The starting design was a 116-residue nanobody, modelled against a CRIB domain-containing protein with its CDR2 loop making most of the contact.

Target: MTTTYRLKDGDRVVATSPADFLHQLHIGSRFDSEGTDTEYMHRFAQRLQELEGYFVSTESPDAFLADLVAHGFVIQER

Starting nanobody: QVQLVESGGGLVQPRGSLRLSCAASGFTSRFIRVSWYRQAPGKEREMVSTISLIIGRDNYSDSVKGRFTISRDNAKNTVYLHMNSLKPEDTAVYYCNALSSRGDPWGQGTQVTVSS

In silico complex, binder last:
């Protein structure tokens, strides 16, 4: 089962799970592709806090995605 | 307030190349996201390319994929739009727009004209 997520920047990510969502973001990030998905998640959350001013959990991909949706950075479409 | 200044536009032959620049004016600003838009006469402004600093991704409209590339020079706080394989349909005024902690400024635009 796949789900489409729309990002605040207007981009879309198609993923099968929260872990896959994080993975797809990471491998598609031409300017931030180094390291593991977990390392990317931490860098993402740090930049988000610095630039948008709110926190998202990095304890798991599930919590990460849920917090992004709650703050309106991500919209789940189907 | 931070102001953006576009440069690099001009007249170019079909299949030619140009590099547009979008620089912050006056002092350094932290960009969250920078986008290039274009507007041809009689048409609505359309998104061309976006670079997100939070996500670390670049995106392109279907009409420019494979021909245009967005990049950033962190040292100069400048974003570039590298345009290759230019077509007459790319003729437009190109605008950059940034989201920063200090606002969402637009530049005044730079004209790109592609003709034989």

Residues are numbered sequentially along each chain, not by an antibody scheme. Binder I54 and I55 lay in a largely hydrophobic patch formed by target L7, F44, L48, L51 and F73. Binder G56 paired its backbone with the target loop at R30 and F31, while binder R57 and D58 formed salt bridges with target D11 and R30, respectively. From CDR1, the binder's own R30 reached target E50.

All structures and outcomes were computed rather than measured, each effect being judged by comparing modelled interfaces. Every mutant was made from, and compared with, the best design so far, called the baseline.

The CDR1 mutation I32V was predicted to be neutral. Isoleucine had packed against target L51, and the shorter valine kept that contact while also touching target E52. The extra methyl group seemed dispensable, and the baseline retained I32.

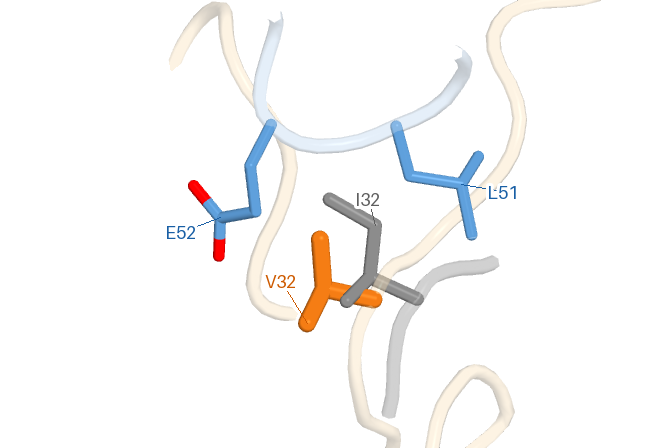
I32V beside target L51 and E52, with the old side chain in gray, the new one in orange and target residues in blue. Dashes in these pictures mark polar contacts in a single prediction; a bond that most other predictions lack is treated as absent in the text.

The double mutant I55P/G56R was strongly disfavored by the calculation, and no reliable binding mode emerged. I55 had packed on target L7, F44 and F73, with a backbone hydrogen bond to target Y40. Proline restricts the backbone and arginine adds bulk where glycine lay against target R30 and F31, so either could have been responsible.

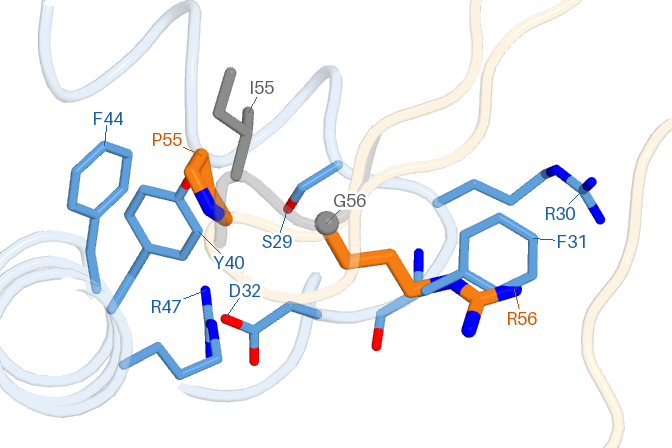
I55P/G56R overlaid on the baseline pose, near target R30, F31, Y40 and F44.

I54Y underperformed badly in silico. The isoleucine had nestled among target F44, L48, L51 and F73, whereas the mutant could not be placed with confidence. A large, rigid ring with a polar tip probably did not fit this pocket.

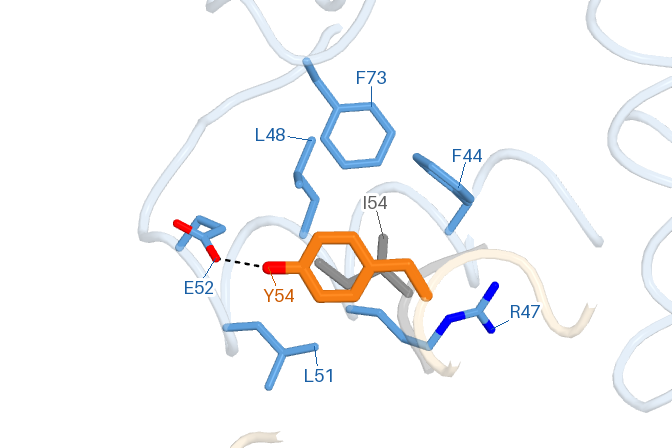
I54Y with target F44, L48, L51 and F73.

Combining R30Q in CDR1 with D58G in CDR2 ranked far lower and left the complex poorly defined. The mutations removed the charges that had paired binder R30 with target E50 and binder D58 with target R30. Their separate costs could not be read from this mutant.

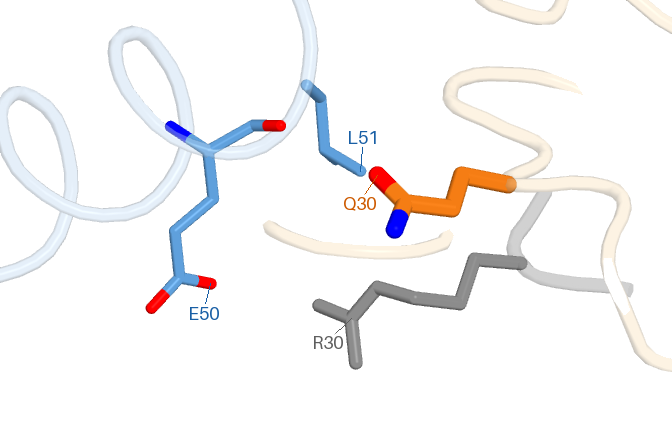
R30Q overlaid on the baseline pose, beside target E50 and L51.

N59K ranked about level with the baseline and was not kept. The asparagine's hydrogen bond to target D11 gave way to simple packing by lysine. No salt bridge appeared despite the opposite charges, and the original hydrogen bond seemed to matter little.

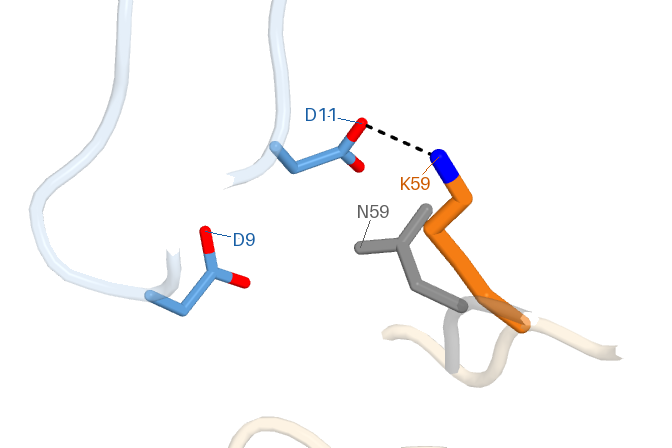
N59K near target D9 and D11.

I54E was predicted to be highly deleterious, yielding no dependable pose. Burying a carboxylate against target F44, L48 and F73 would strip it of water at considerable cost. Together with the tyrosine result, this suggested a pocket selective for both shape and nonpolar character.

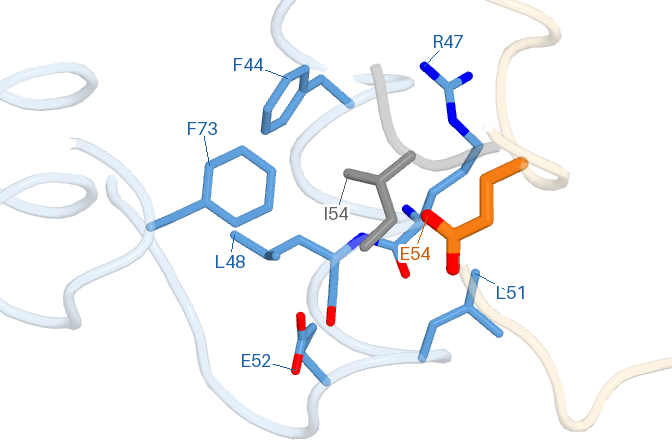
I54E overlaid on the baseline pose, among target F44, L48, L51 and F73.

The calculation heavily disfavored D58E, for which the binding mode became uncertain. Aspartate had bridged to target R30 while resting on target F31. Glutamate carries the same charge but is one methylene longer, so the exact placement of the carboxylate was probably important.

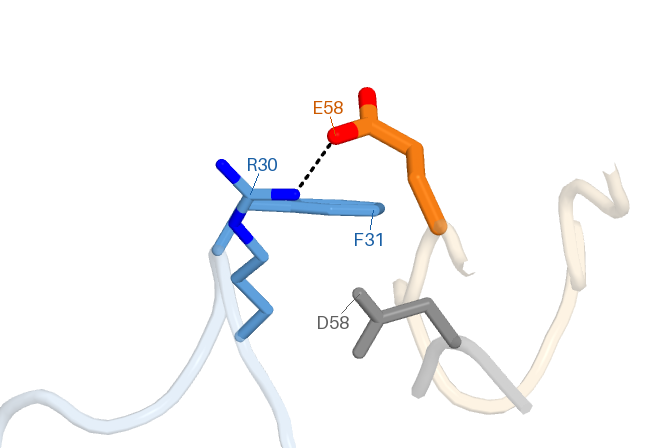
D58E beside target R30 and F31.

The CDR2 mutant S52Q/N59L outperformed the baseline in silico. Serine had touched target D9, and the longer glutamine reached target D11 as well, while leucine gave up the hydrogen bond to D11 and found no steady partner. Binder I32 gained target K8, but binder I55 lost target F44 and F73, and framework I70 lost its backbone hydrogen bond to target R30. These mixed changes did not clearly explain the gain, and neither mutation could be credited alone. Both entered the baseline.

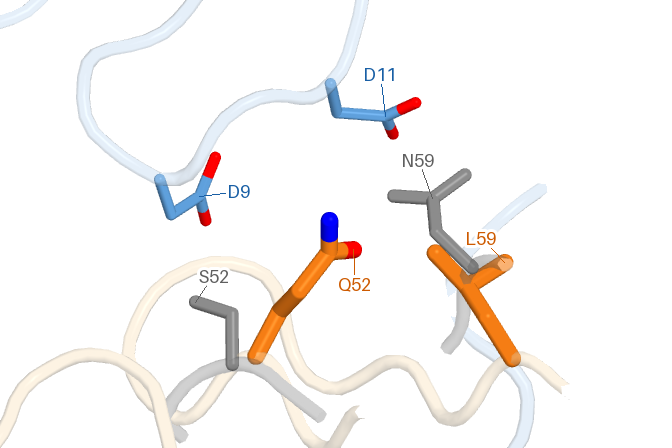
S52Q/N59L with target D9 and D11.

I55T ranked far higher and was carried forward. In the baseline, isoleucine had been lying against target L7 and D9. Threonine packed on target F44 and F73 instead and kept the backbone hydrogen bond to target Y40. Binder I32 lost target K8, but binder I54 gained target E52, and binder R57 formed hydrogen bonds to the backbone of target Q24 and L25. A smaller residue, still branched at its β-carbon, may have let the whole loop seat more closely.

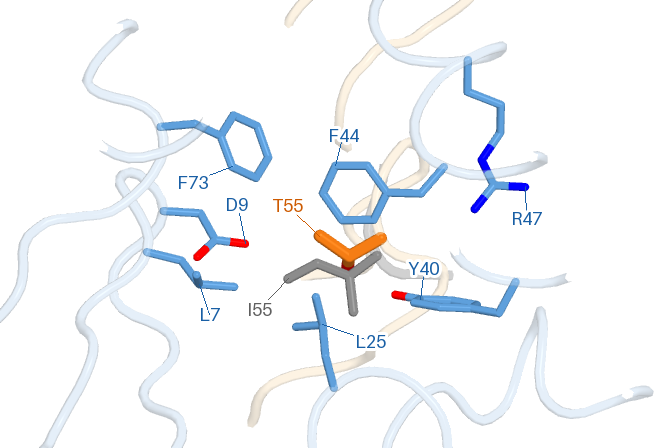
I55T among target L7, D9, Y40, F44 and F73.

Q52W/R57K was predicted to be severely deleterious, and the model no longer settled on a complex. Tryptophan added considerable bulk where glutamine had touched target D9. Lysine preserved the charge facing target D11, but lacked the guanidinium group that let arginine also bond to the backbone of target Q24 and L25. Either change might account for the result.

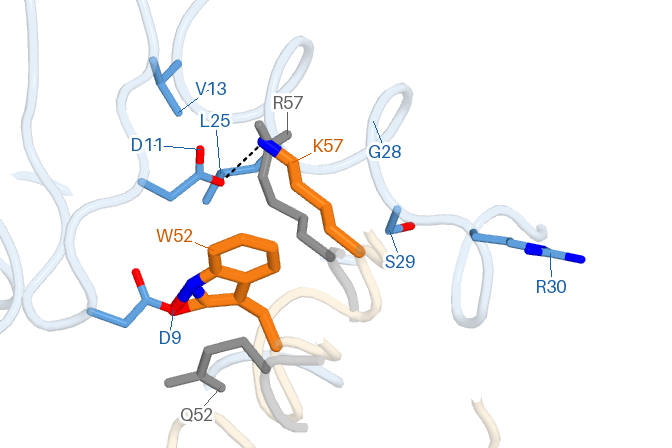
Q52W/R57K near target D9, D11, L25 and S29.

D58W fell far below the baseline in the ranking. Tryptophan still packed on target R30 and F31 but could not form the salt bridge. Binder R57 lost its hydrogen bond to target L25, and binder Y60 and I70 lost those they had been making to target R30 in this baseline. New contacts from binder I32 to target L51 and binder Q52 to target D9 evidently did not compensate.

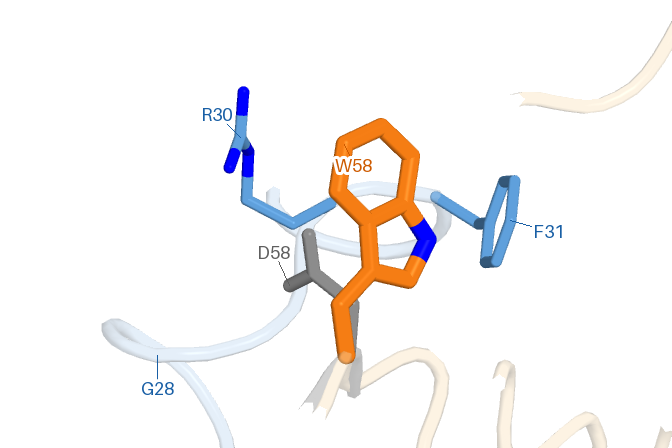
D58W with target G28, R30 and F31.

D58L also underperformed by a wide margin in silico. Leucine touched target R30 but lost both the salt bridge and the packing on target F31. Binder G56 lost its backbone bond to F31, and binder R57 its bond to target L25. Since leucine roughly resembles aspartate in shape, and glutamate had matched its charge, the site appeared to need both a short side chain and an acidic one.

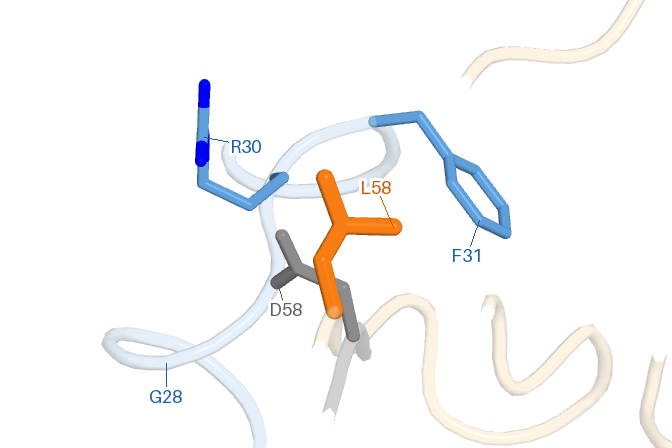
D58L with target G28, R30 and F31.

The pair R57F/D58E was strongly disfavored by the calculation and had no trustworthy pose. Phenylalanine could supply neither arginine's salt bridge to target D11 nor its hydrogen bonds to the target backbone. However, D58E alone had been very damaging in the starting design, so the contribution of R57F remained unresolved.

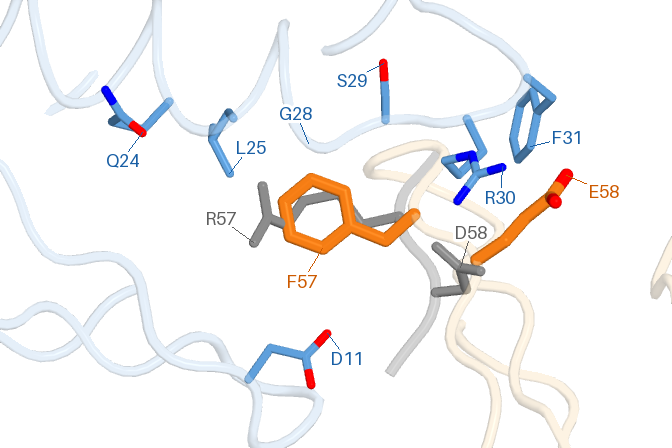
R57F/D58E near target D11, Q24, L25, R30 and F31.

L53W, in CDR2, was favored by the calculation and joined the baseline. Like leucine, tryptophan engaged the target through a backbone hydrogen bond to R47, and the added contact arose elsewhere, between binder framework R72 and target F31. The ring may have acted indirectly by supporting the loop, but the contacts did not establish a cause.

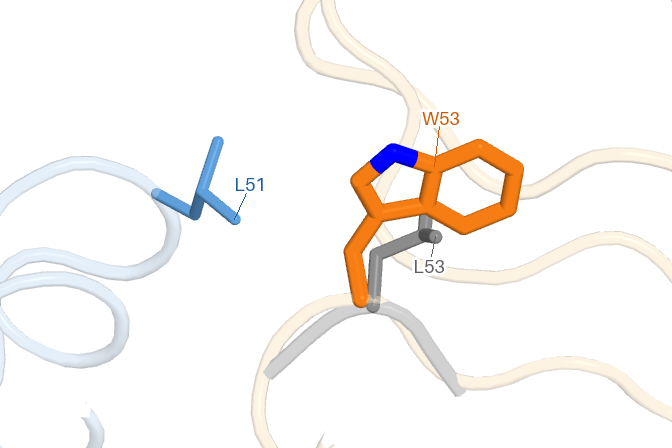
L53W near target L51.

With T55L, the design ranked far lower and could not be docked convincingly. Threonine had fitted against target F44 and F73, with its backbone bonded to target Y40. Leucine is larger and branches farther from the backbone. Because the equally large isoleucine had supported a pose, branching position probably mattered as well as size.

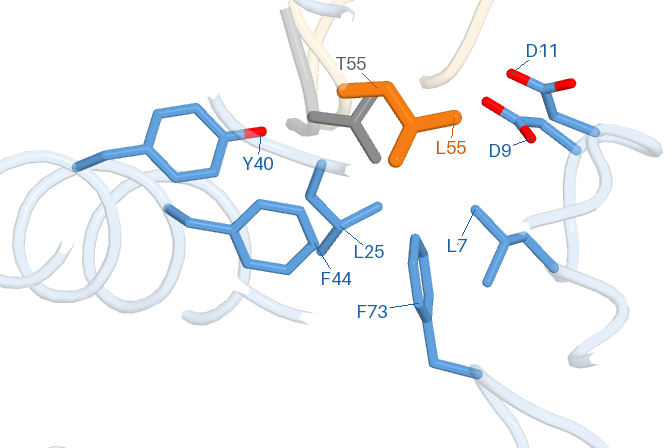
T55L among target L7, Y40, F44 and F73.

I51T, at the start of CDR2, was predicted to be markedly deleterious. Isoleucine had packed against target F31, which threonine only grazed. The binder shifted, separating its Q52 from target D9 and its I54 from target L51. The larger hydrophobic side chain likely helped hold the loop in register.

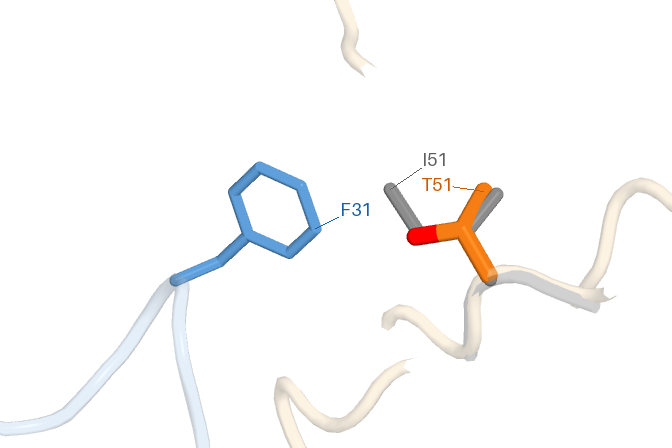
I51T beside target F31.

R57N greatly underperformed in silico, leaving the binder's position in doubt. Arginine had lain along target L25, G28 and S29, bridging to D11 and bonding to the backbone of Q24 and L25. Short, neutral asparagine presumably could not span this network, and here the loss could be assigned to position 57 alone.

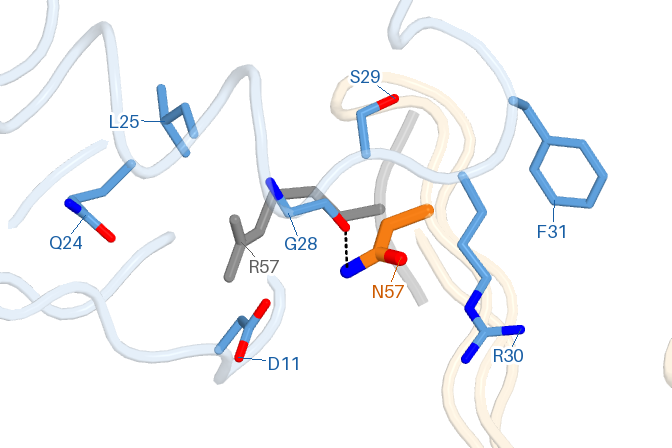
R57N with target D11, Q24, L25, G28 and S29.

T55I/G56D ranked much lower, with no credible binding mode. Restoring isoleucine against target F44 and F73 reversed an earlier gain, while aspartate placed a charged side chain where glycine had paired with the backbone of target R30 and F31. Earlier designs containing I55 had held a pose, which cast suspicion on G56D, although it was not tested alone.

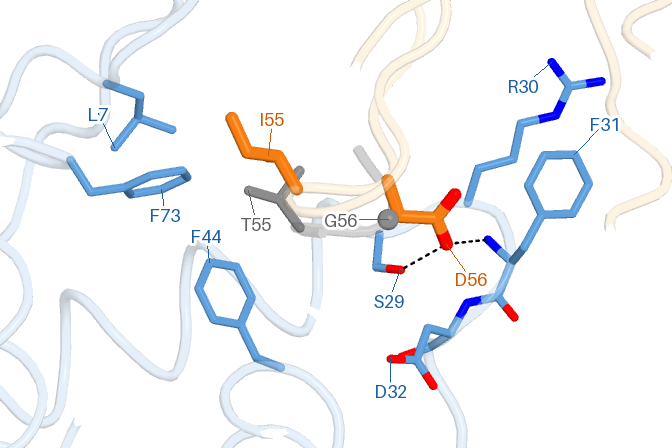
T55I/G56D near target R30, F31, F44 and F73.

The best design overall carried S52Q, L53W, I55T and N59L, all in CDR2. It ranked far higher than the starting nanobody, and its interface was predicted with confidence.

Final nanobody: QVQLVESGGGLVQPRGSLRLSCAASGFTSRFIRVSWYRQAPGKEREMVSTIQWITGRDLYSDSVKGRFTISRDNAKNTVYLHMNSLKPEDTAVYYCNALSSRGDPWGQGTQVTVSS

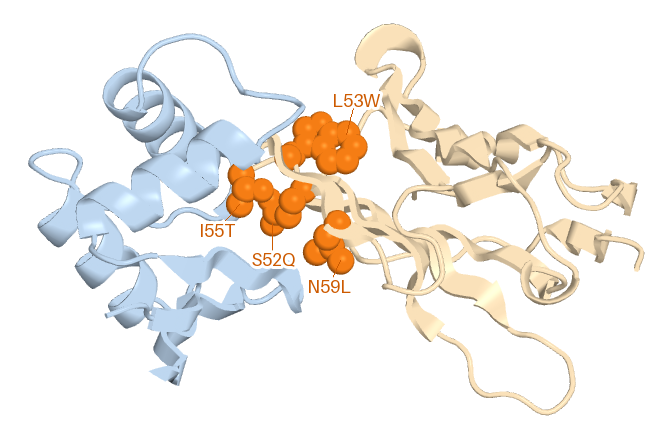
The final complex, with the target in pale blue, the binder in pale orange and the mutated side chains as orange spheres.

For this target, the predictions favored a closely fitted CDR2 with a nonpolar anchor and precisely placed charges. They favored isoleucine at binder position 54, in the pocket of target F44, L48, L51 and F73, a small β-branched threonine beside it at 55, and isoleucine at 51 against target F31. The preferred charges were a long arginine at 57, reaching target D11 and the nearby helix backbone, and a short aspartate at 58, facing target R30. Glycine at 56 appeared worth preserving for its backbone pairing, although it was changed only in double mutants. Tryptophan at 53 and the Q52/L59 pair were favored for less clear reasons, while positions 32 and 59 tolerated some variation. The changes to avoid, according to the calculations, were tyrosine or a negative charge at 54, leucine at 55, a smaller polar residue at 51 or 57, and a longer acid or a hydrophobic residue at 58.